# Nanobody variants against an SMI1/KNR4 family protein

The target was an SMI1/KNR4 family protein from Pseudomonadota, or possibly one domain of it.

Target sequence: MNIKSISGVAEINKGATQNELISLEVQLGNSIPSEYRTLLENANGFALKNGLIVYPTAEIFERNETFEVTEYAPGYLAIGDDSGGRAILISIEGNGVYLVDQGSMDPDEFELLSPTLSDWILQGCKLV

Starting nanobody (VHH) sequence: QVQLQESGGGLVQAGGSLRLSCTTSGRTSSIIAISWFRQAPGEEREFVGAISWNGRMTYYADSVKGRFTISRDNAKNTFYLQMNSLKTEDTAVYYCAAGEKARIFEEPNYPYWGQGTQVTVSS

Backbone model:
Amino acid sequence: MNIKSISGVAEINKGATQNELISLEVQLGNSIPSEYRTLLENANGFALKNGLIVYPTAEIFERNETFEVTEYAPGYLAIGDDSGGRAILISIEGNGVYLVDQGSMDPDEFELLSPTLSDWILQGCKLV
Amino acid sequence: QVQLQESGGGLVQAGGSLRLSCTTSGRTSSIIAISWFRQAPGEEREFVGAISWNGRMTYYADSVKGRFTISRDNAKNTFYLQMNSLKTEDTAVYYCAAGEKARIFEEPNYPYWGQGTQVTVSS
């Protein structure tokens, strides 16, 4: 995954260490999908000028607790937000990158952004 | 707020097995991980392994991988350290600890500790 080639990058963190990834998985109580692990190894969070934020490992658990993802969208993980009240989700065991209103966190209202995380990154993390 | 109590320590011959227990009580809603540490005489306390609170994710120090297994009894507030193929260098006081933070490898991230249980591995 090449985050540096995305148009409109505002901030890119160093890649996550193995200890940071292990600590995240223990904290979540699940392994994370391999594509998401690869993303975090390349950049431990990043931001675009349009307001998209992809969370670093240290924030992921707290953000998912705040959005109540486990309760309202079991099987999904919030990996970012648009800075405008919507969350970016991935499926823990499936595929797809989704957008949803943070206030509802309702799987029936998920909008598919991309069939895979790798493709979403390749397309420039589009929110439409 | 959470209390931890280890049990199951004792004397065992090299090559043998022993199972330690860590019973948790009190307020556990903020706990995300249980870990085991050990301290040999004259040594600093070292990380042995950790398990997520829900019991699904485990991690082990290189020195014990393949020999030690951490598990949770889902019906009880008890965590186990199963120690197989024990070596004399495994002799130590073993502690369980409970953490509320993501950084699982270092003792400062564990506010709650048991009293410790002695494991002695004889040749």
């Amino acid at each position: 995954m090449n985050i540096k080639s995305i148009s409109g990058v505002a901030e890119i963190n160093k890649g996550a260490t193995q200890n940071e990834l292990i600590s995240l998985e223990v904290q979540l109580g699940n392994s994370i999908p391999s594509e998401y692990r690869t993303l975090l190894e390349n950049a431990n969070g990043f931001a675009l000028k349009n307001g998209l934020i992809v969370y670093p490992t240290a924030e992921i658990f707290e953000r998912n607790e705040t959005f109540e993802v486990t309760e309202y969208a079991p099987g999904y993980l919030a990996i970012g937000d648009d800075s405008g009240g919507r969350a970016i989700l991935i499926s823990i065991e499936g595929n797809g990158v989704y957008l949803v209103d943070q206030g509802s966190m309702d799987p029936d209202e998920f909008e598919l952004l991309s069939p895979t995380l790798s493709d979403w990154i390749l397309q420039g993390c589009k929110l439409v | 707020q959470v209390q931890l109590q280890e049990s199951g320590g004792g004397l065992v011959q090299a090559g043998g097995s022993l199972r330690l227990s860590c019973t948790t009580s009190g307020r556990t809603s903020s706990i995300i991980a249980i870990s085991w540490f050990r301290q040999a005489p004259g040594e600093e306390r070292e990380f042995v392994g950790a398990i997520s609170w829900n019991g699904r994710m485990t991690y082990y120090a290189d020195s014990v991988k393949g020999r030690f297994t951490i598990s949770r009894d889902n019906a009880k507030n008890t965590f186990y350290l199963q120690m197989n193929s024990l070596k004399t260098e495994d002799t130590a006081v073993y502690y369980c600890a409970a953490g509320e933070k993501a950084r699982i490898f270092e003792e400062p991230n564990y506010p709650y500790w048991g009293q410790g249980t002695q494991v002695t591995v004889s040749s």

The site on the target comprised a helical stretch (Asn19, Ile22, Ser23, Glu25, Val26 and Gln27), the loop after it (Gly29, Asn30 and Ser31), and the helical residues Phe61 and Glu62. All structures and binding changes described here were predicted by a computational model, and none was observed experimentally.

A script chose the changes, making each design from the current lead, the best design up to that point. Numbering is sequential along each chain and follows no antibody scheme.

## CDR1 and its partner loops

The first design combined I32V in CDR1 with R103P in CDR3. The starting binder could not be placed reliably on the target, so its Ile32 and Arg103 had no assignable contacts. The pair was predicted to improve binding, and this design became the current lead.

Binder Val32 rested against target Gln27 and Phe61, while Pro103 grazed target Ser23. The smaller valine may have fitted better, or proline may have steadied CDR3, but the two effects could not be separated.

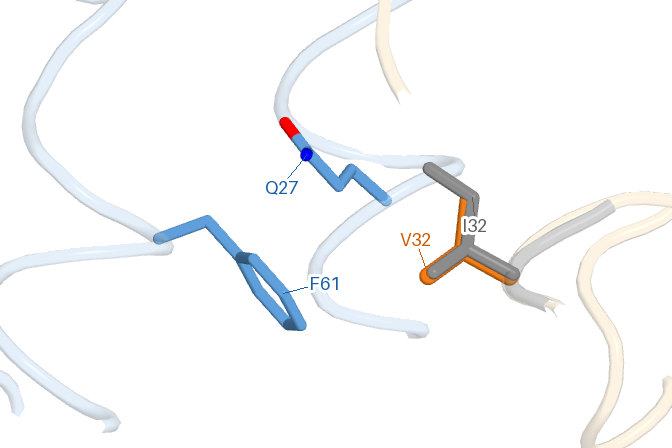
I32V beside target Gln27 and Phe61, with the old side chain in gray, the new one in orange and target residues in blue. Each close-up shows one of several predicted models, with close polar atoms joined by dashes; the discussion ignores those that don't recur across predictions.

The next design made V32N and R56K. In the lead, Val32 met target Gln27 and Phe61, and Arg56 in CDR2 hydrogen-bonded to target Asn30. The binder bearing these changes was predicted to stick about as well as the current lead, which was kept.

Asn32 held on to target Gln27 but not Phe61, and Lys56 only brushed target Gly29. Neither the lost Phe61 contact nor the bond to Asn30 seemed indispensable in this setting.

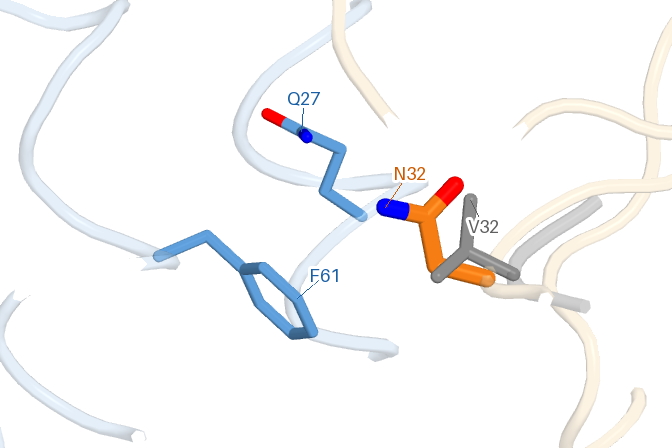
V32N beside target Gln27 and Phe61.

V32I was then paired with S52D, changing the valine beside target Gln27 and Phe61 and a CDR2 serine that lay against target Val26. With these changes, predicted affinity fell sharply.

No dependable binding mode remained. Aspartate may have put a poorly solvated charge against the nonpolar Val26, and isoleucine may have crowded its neighbors, though either alone might have been responsible.

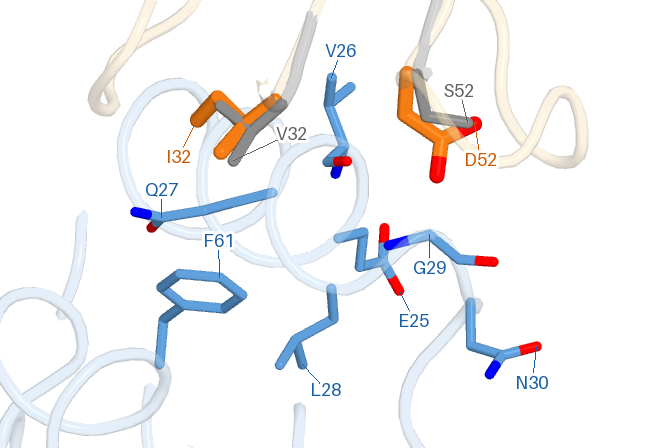
V32I and S52D laid onto the earlier design's pose, with target Glu25 through Asn30 and Phe61.

## The target helix and the loop after it

R56H, M57T and F105T came together. Binder Arg56 had bonded to target Asn30, Met57 had stretched across target Glu25, Val26, Gly29, Asn30 and Ser31, and Phe105 had covered target Asn19 and Ile22. Modelled binding came out far weaker than for the current lead.

The complex was too uncertain to yield new contacts. Replacing two large nonpolar side chains with small, polar threonines probably removed packing at both ends of the helical stretch.

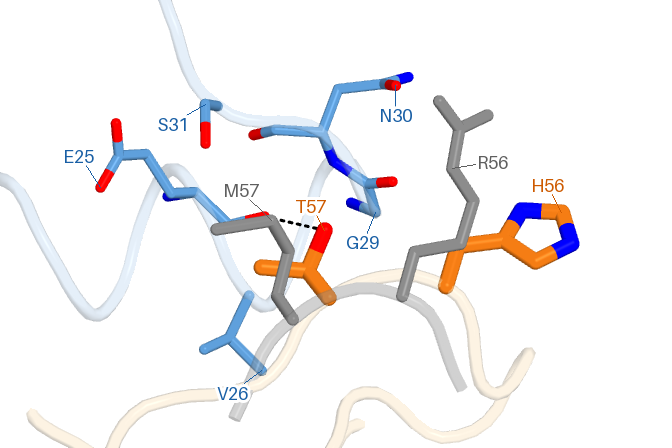
M57T and R56H with target Glu25, Val26, Gly29, Asn30 and Ser31.

A related design made R56L and F105T, again altering the partners of target Asn30 and of Asn19 and Ile22, but retaining binder Met57. With this pair included, the binder was expected to underperform the current lead by a wide margin.

Again the binder found no reliable position, so keeping Met57 was not enough. The shared F105T was a reasonable suspect, although position 56 had changed in both designs too.

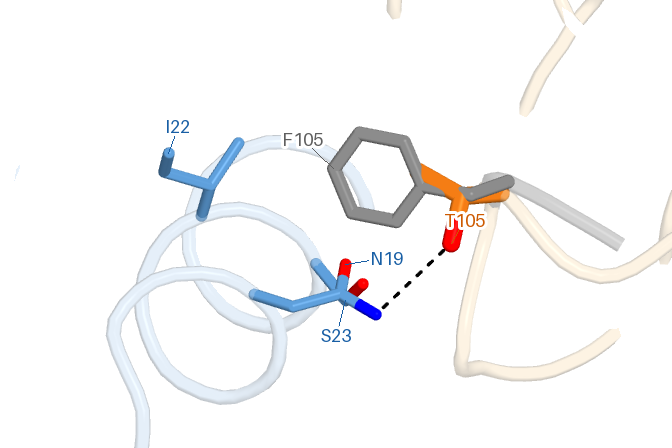
F105T with target Asn19, Ile22 and Ser23.

A102G and P103I changed adjacent CDR3 residues. Ala102 had made glancing contact with target Ser23 and Gln27, and Pro103 with Ser23. The prediction was a large improvement on the current lead, and both changes were carried forward.

Gly102 made a backbone hydrogen bond to target Gln27, and Ile103 settled against target Asn19 and Glu20. Losing the alanine methyl group may have let the backbone approach the helix or adopt a conformation that glycine allows. The isoleucine's packing could also have contributed.

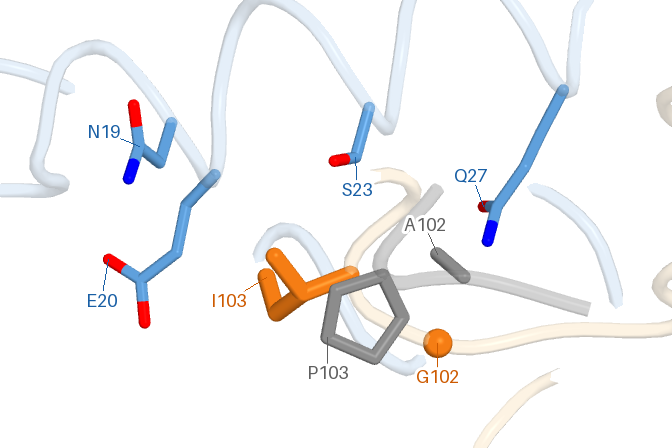
P103I and A102G with target Asn19, Glu20, Ser23 and Gln27.

## Around target Val26

M57L and I104T altered two binder residues that met target Val26. Met57 also spanned target Glu25 and the loop, while Ile104 lay against target Ser23 and made a backbone hydrogen bond to it. The resulting binder was predicted to stick far worse than the current lead.

It had no well-defined placement. Threonine is branched like isoleucine but smaller and polar, so it may have covered Val26 poorly. Leucine may also have been the wrong shape for the space that flexible methionine occupied.

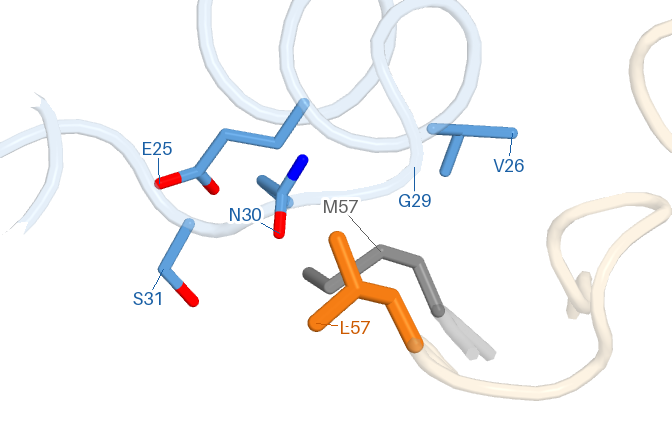
M57L with target Glu25, Val26, Gly29, Asn30 and Ser31.

M57L was also combined with I104R, replacing the same methionine at the target's helix-loop junction and the isoleucine on target Ser23 and Val26. Computed affinity dropped steeply.

No trustworthy contacts emerged. A long, charged arginine seemed a poor match for a valine surface, but because this design and the previous one shared Leu57, position 104 could not take the blame alone.

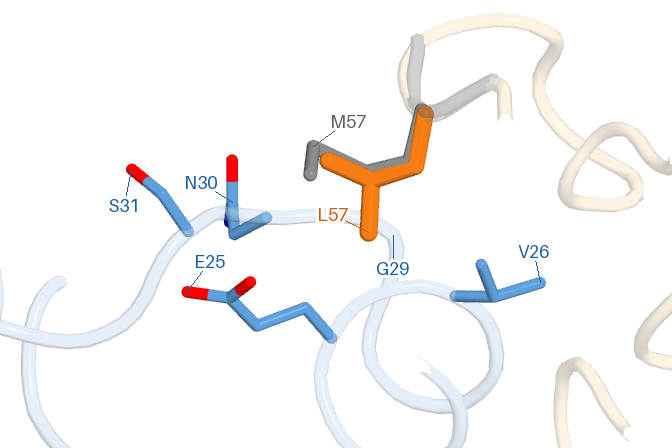
M57L laid onto the earlier design's pose, with target Glu25, Val26, Gly29, Asn30 and Ser31.

The next design made M57I, G99L and I103P. Met57 had covered target Glu25, Val26 and the loop, Gly99 had no persistent target contact, and Ile103 had met target Asn19 and Glu20. Predicted binding came out stronger than for the current lead, and this design took its place.

Ile57 kept the methionine's partners except Ser31, Leu99 skimmed target Gln27, and Pro103 returned to a light touch on target Ser23. These contacts did not explain the gain. Isoleucine, leucine and proline each allow less motion than the residue they replaced, so stiffer loops were one possibility.

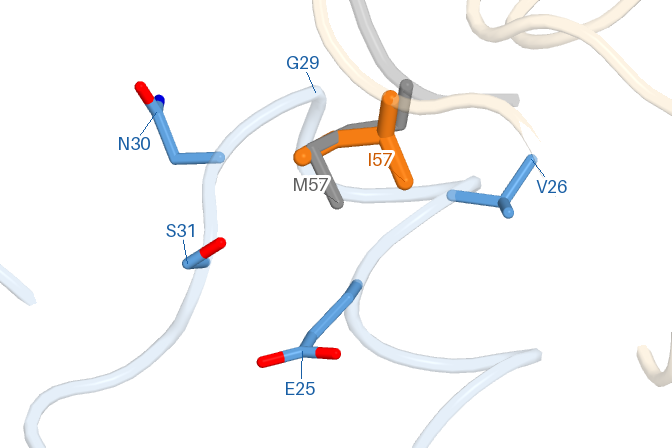
M57I with target Glu25, Val26, Gly29, Asn30 and Ser31.

## Target Ser23 and Gly29

N54Q, P103Q and I104E were made together. Binder Asn54 had sat against target Gly29 and hydrogen-bonded to its backbone. Pro103 had brushed target Ser23, and Ile104 had bonded to Ser23 while covering it and Val26. With these changes included, the binder was expected to fall far short of the current lead.

Its position on the target became uncertain. A glutamate beside Val26 would probably be costly to bury, and the longer glutamine at position 54 may have misaligned the bond to Gly29.

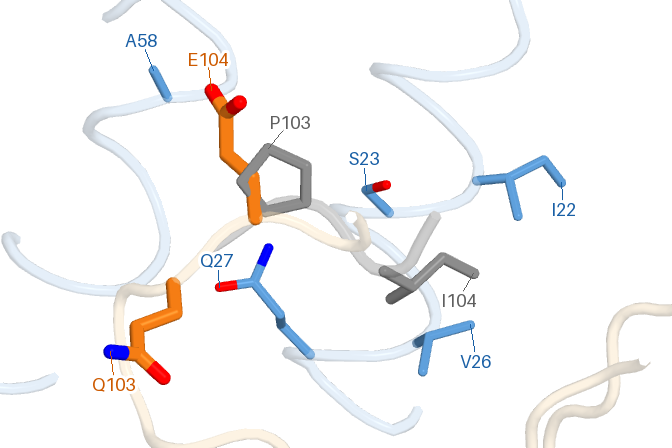
I104E and P103Q laid onto the earlier design's pose, with target Ile22, Ser23, Val26, Gln27 and Ala58.

R56S and I104H replaced the arginine bonded to target Asn30 and the isoleucine on target Ser23 and Val26. The computed result was a large regression from the current lead.

Ser56 hydrogen-bonded to the backbone of target Gly29. His104 lay against target Glu20, without the isoleucine's packing or backbone bond, while binder Phe105 left target Asn19 and picked up Ser23 and Val26. This suggested that histidine could not fill the isoleucine's place and that CDR3 had shifted along the helix.

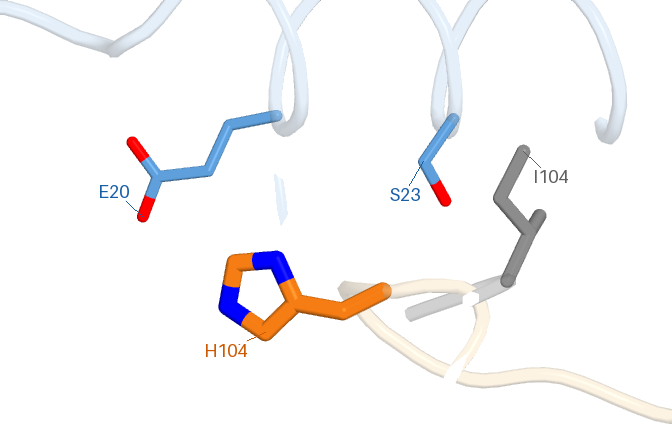
I104H with target Glu20 and Ser23, the old binder laid onto the new pose.

I57L, P103I and Y110F followed. Ile57 had contacted target Glu25, Val26, Gly29 and Asn30, Pro103 had grazed target Ser23, and Tyr110 had no lasting target contact. This binder was predicted to stick much less well than the current lead.

Leu57 lost Asn30, Ile103 met target Glu20, and Phe110 still had no steady partner. Binder Asn54, though unchanged, lost both its hydrogen bond and its packing at Gly29. Since Ile103 had featured in an earlier lead, leucine disturbing CDR2 was a plausible cause. Every design with Leu57 fared badly, although none tested it alone.

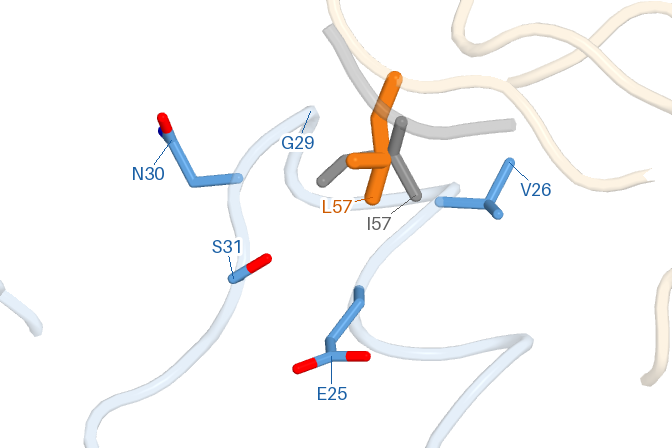
I57L with target Glu25, Val26, Gly29, Asn30 and Ser31.

## Target Gln27 and Phe61

V32S and F105Y changed the valine on target Gln27 and Phe61 and the phenylalanine on target Asn19 and Ile22. With this pair, modelled affinity fell.

Ser32 kept the valine's partners and binder Leu99 pressed more closely on Gln27, but Tyr105 retained only Asn19. The added hydroxyl may have drawn the ring away from the nonpolar Ile22. Polar Asn32 had been tolerated earlier, which pointed tentatively to position 105.

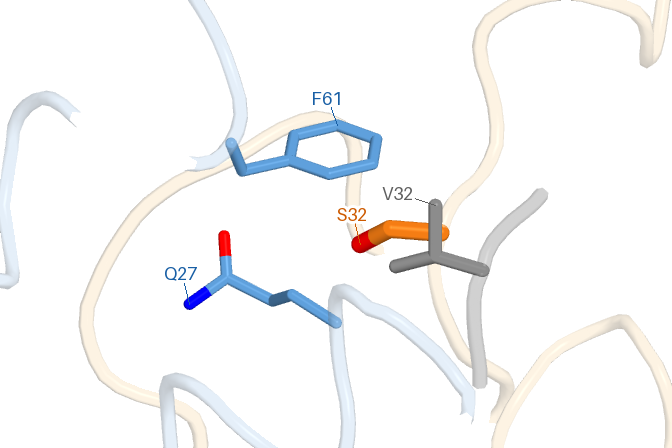
V32S with target Gln27 and Phe61.

S52Y and G102S replaced the serine against target Val26 and the glycine whose backbone bonded to target Gln27. Computed binding came out far weaker than for the current lead.

The binder could no longer be placed with confidence. Both changes added bulk close to the helix, so tyrosine may have clashed near Val26, and serine may have hindered the backbone's approach to Gln27.

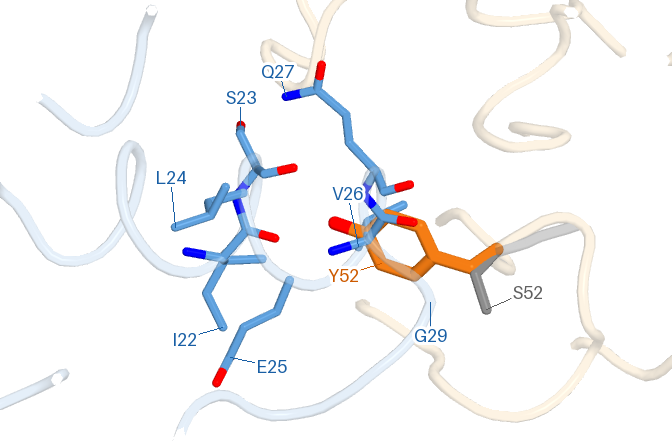
S52Y laid onto the earlier design's pose, with target Ile22 through Gln27 and Gly29.

V32N, E100L and K101H all lay near target Phe61. Binder Val32 and Lys101 had leaned on it, Val32 also reaching target Gln27, and Glu100 had touched it lightly. With these changes included, the binder was expected to underperform the current lead.

Asn32 kept only Phe61, Leu100 made no stable contact, and His101 merely brushed Gln27 and Phe61. Binder Phe105 also lost target Ile22. Because V32N had appeared in a design that matched its lead, the CDR3 changes seemed the likelier cause, perhaps by displacing that loop.

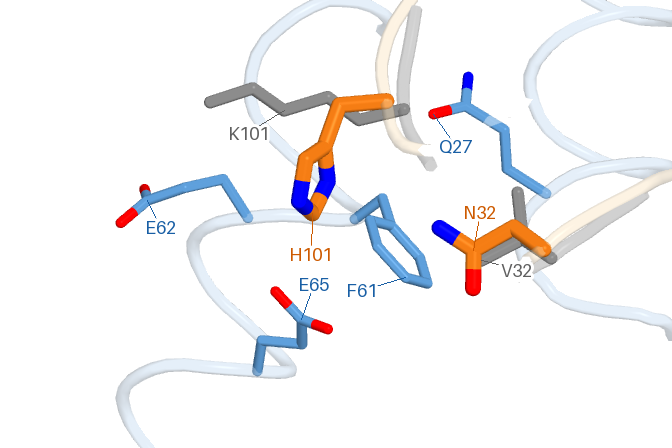
V32N and K101H with target Gln27, Phe61, Glu62 and Glu65.

## The whole interface

The best design overall was the lead formed by M57I, G99L and I103P, which differed from the start by I32V, M57I, G99L, A102G and R103P. Its interface was modelled with confidence, and its predicted binding was far better than that of the start.

Final sequence: QVQLQESGGGLVQAGGSLRLSCTTSGRTSSIVAISWFRQAPGEEREFVGAISWNGRITYYADSVKGRFTISRDNAKNTFYLQMNSLKTEDTAVYYCAALEKGPIFEEPNYPYWGQGTQVTVSS

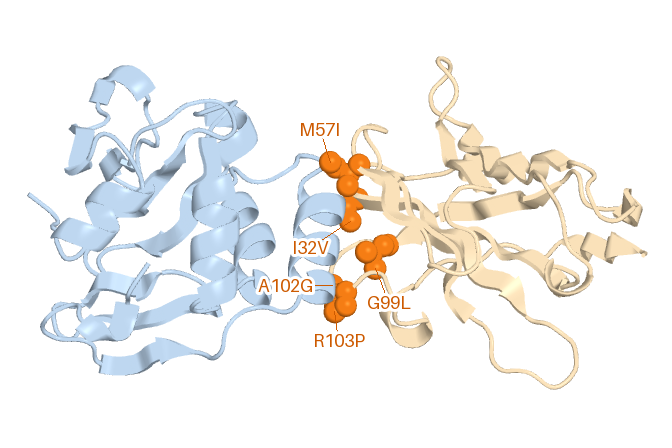
The whole final complex, with the target in pale blue, the binder in pale orange and side chains that differ from the start as orange spheres.

The predictions favored a binder that covered the target helix with nonpolar side chains and added hydrogen bonds along it and the adjoining loop. Since no change was tested alone, each preference is an inference. In CDR3, they favored Ile104 on target Ser23 and Val26, Phe105 on target Asn19 and Ile22, and glycine at position 102, with backbone bonds from Gly102 to target Gln27 and from Ile104 to Ser23. Both proline and isoleucine served in leads at position 103.

In CDR2, they favored a small Ser52 against target Val26, isoleucine or methionine at position 57 across the helix-loop junction, and Asn54 bonded to target Gly29. Binder Tyr59, never varied, lay on target Ile22, and Arg56 bonded to target Asn30, although lysine appeared tolerable there. A compact Val32 and the long side chain of Lys101 covered target Phe61.

The predictions disfavored designs with polar or charged residues at binder position 104, threonine or tyrosine at 105, leucine or threonine at 57, charge or bulk at 52, or a side chain at 102.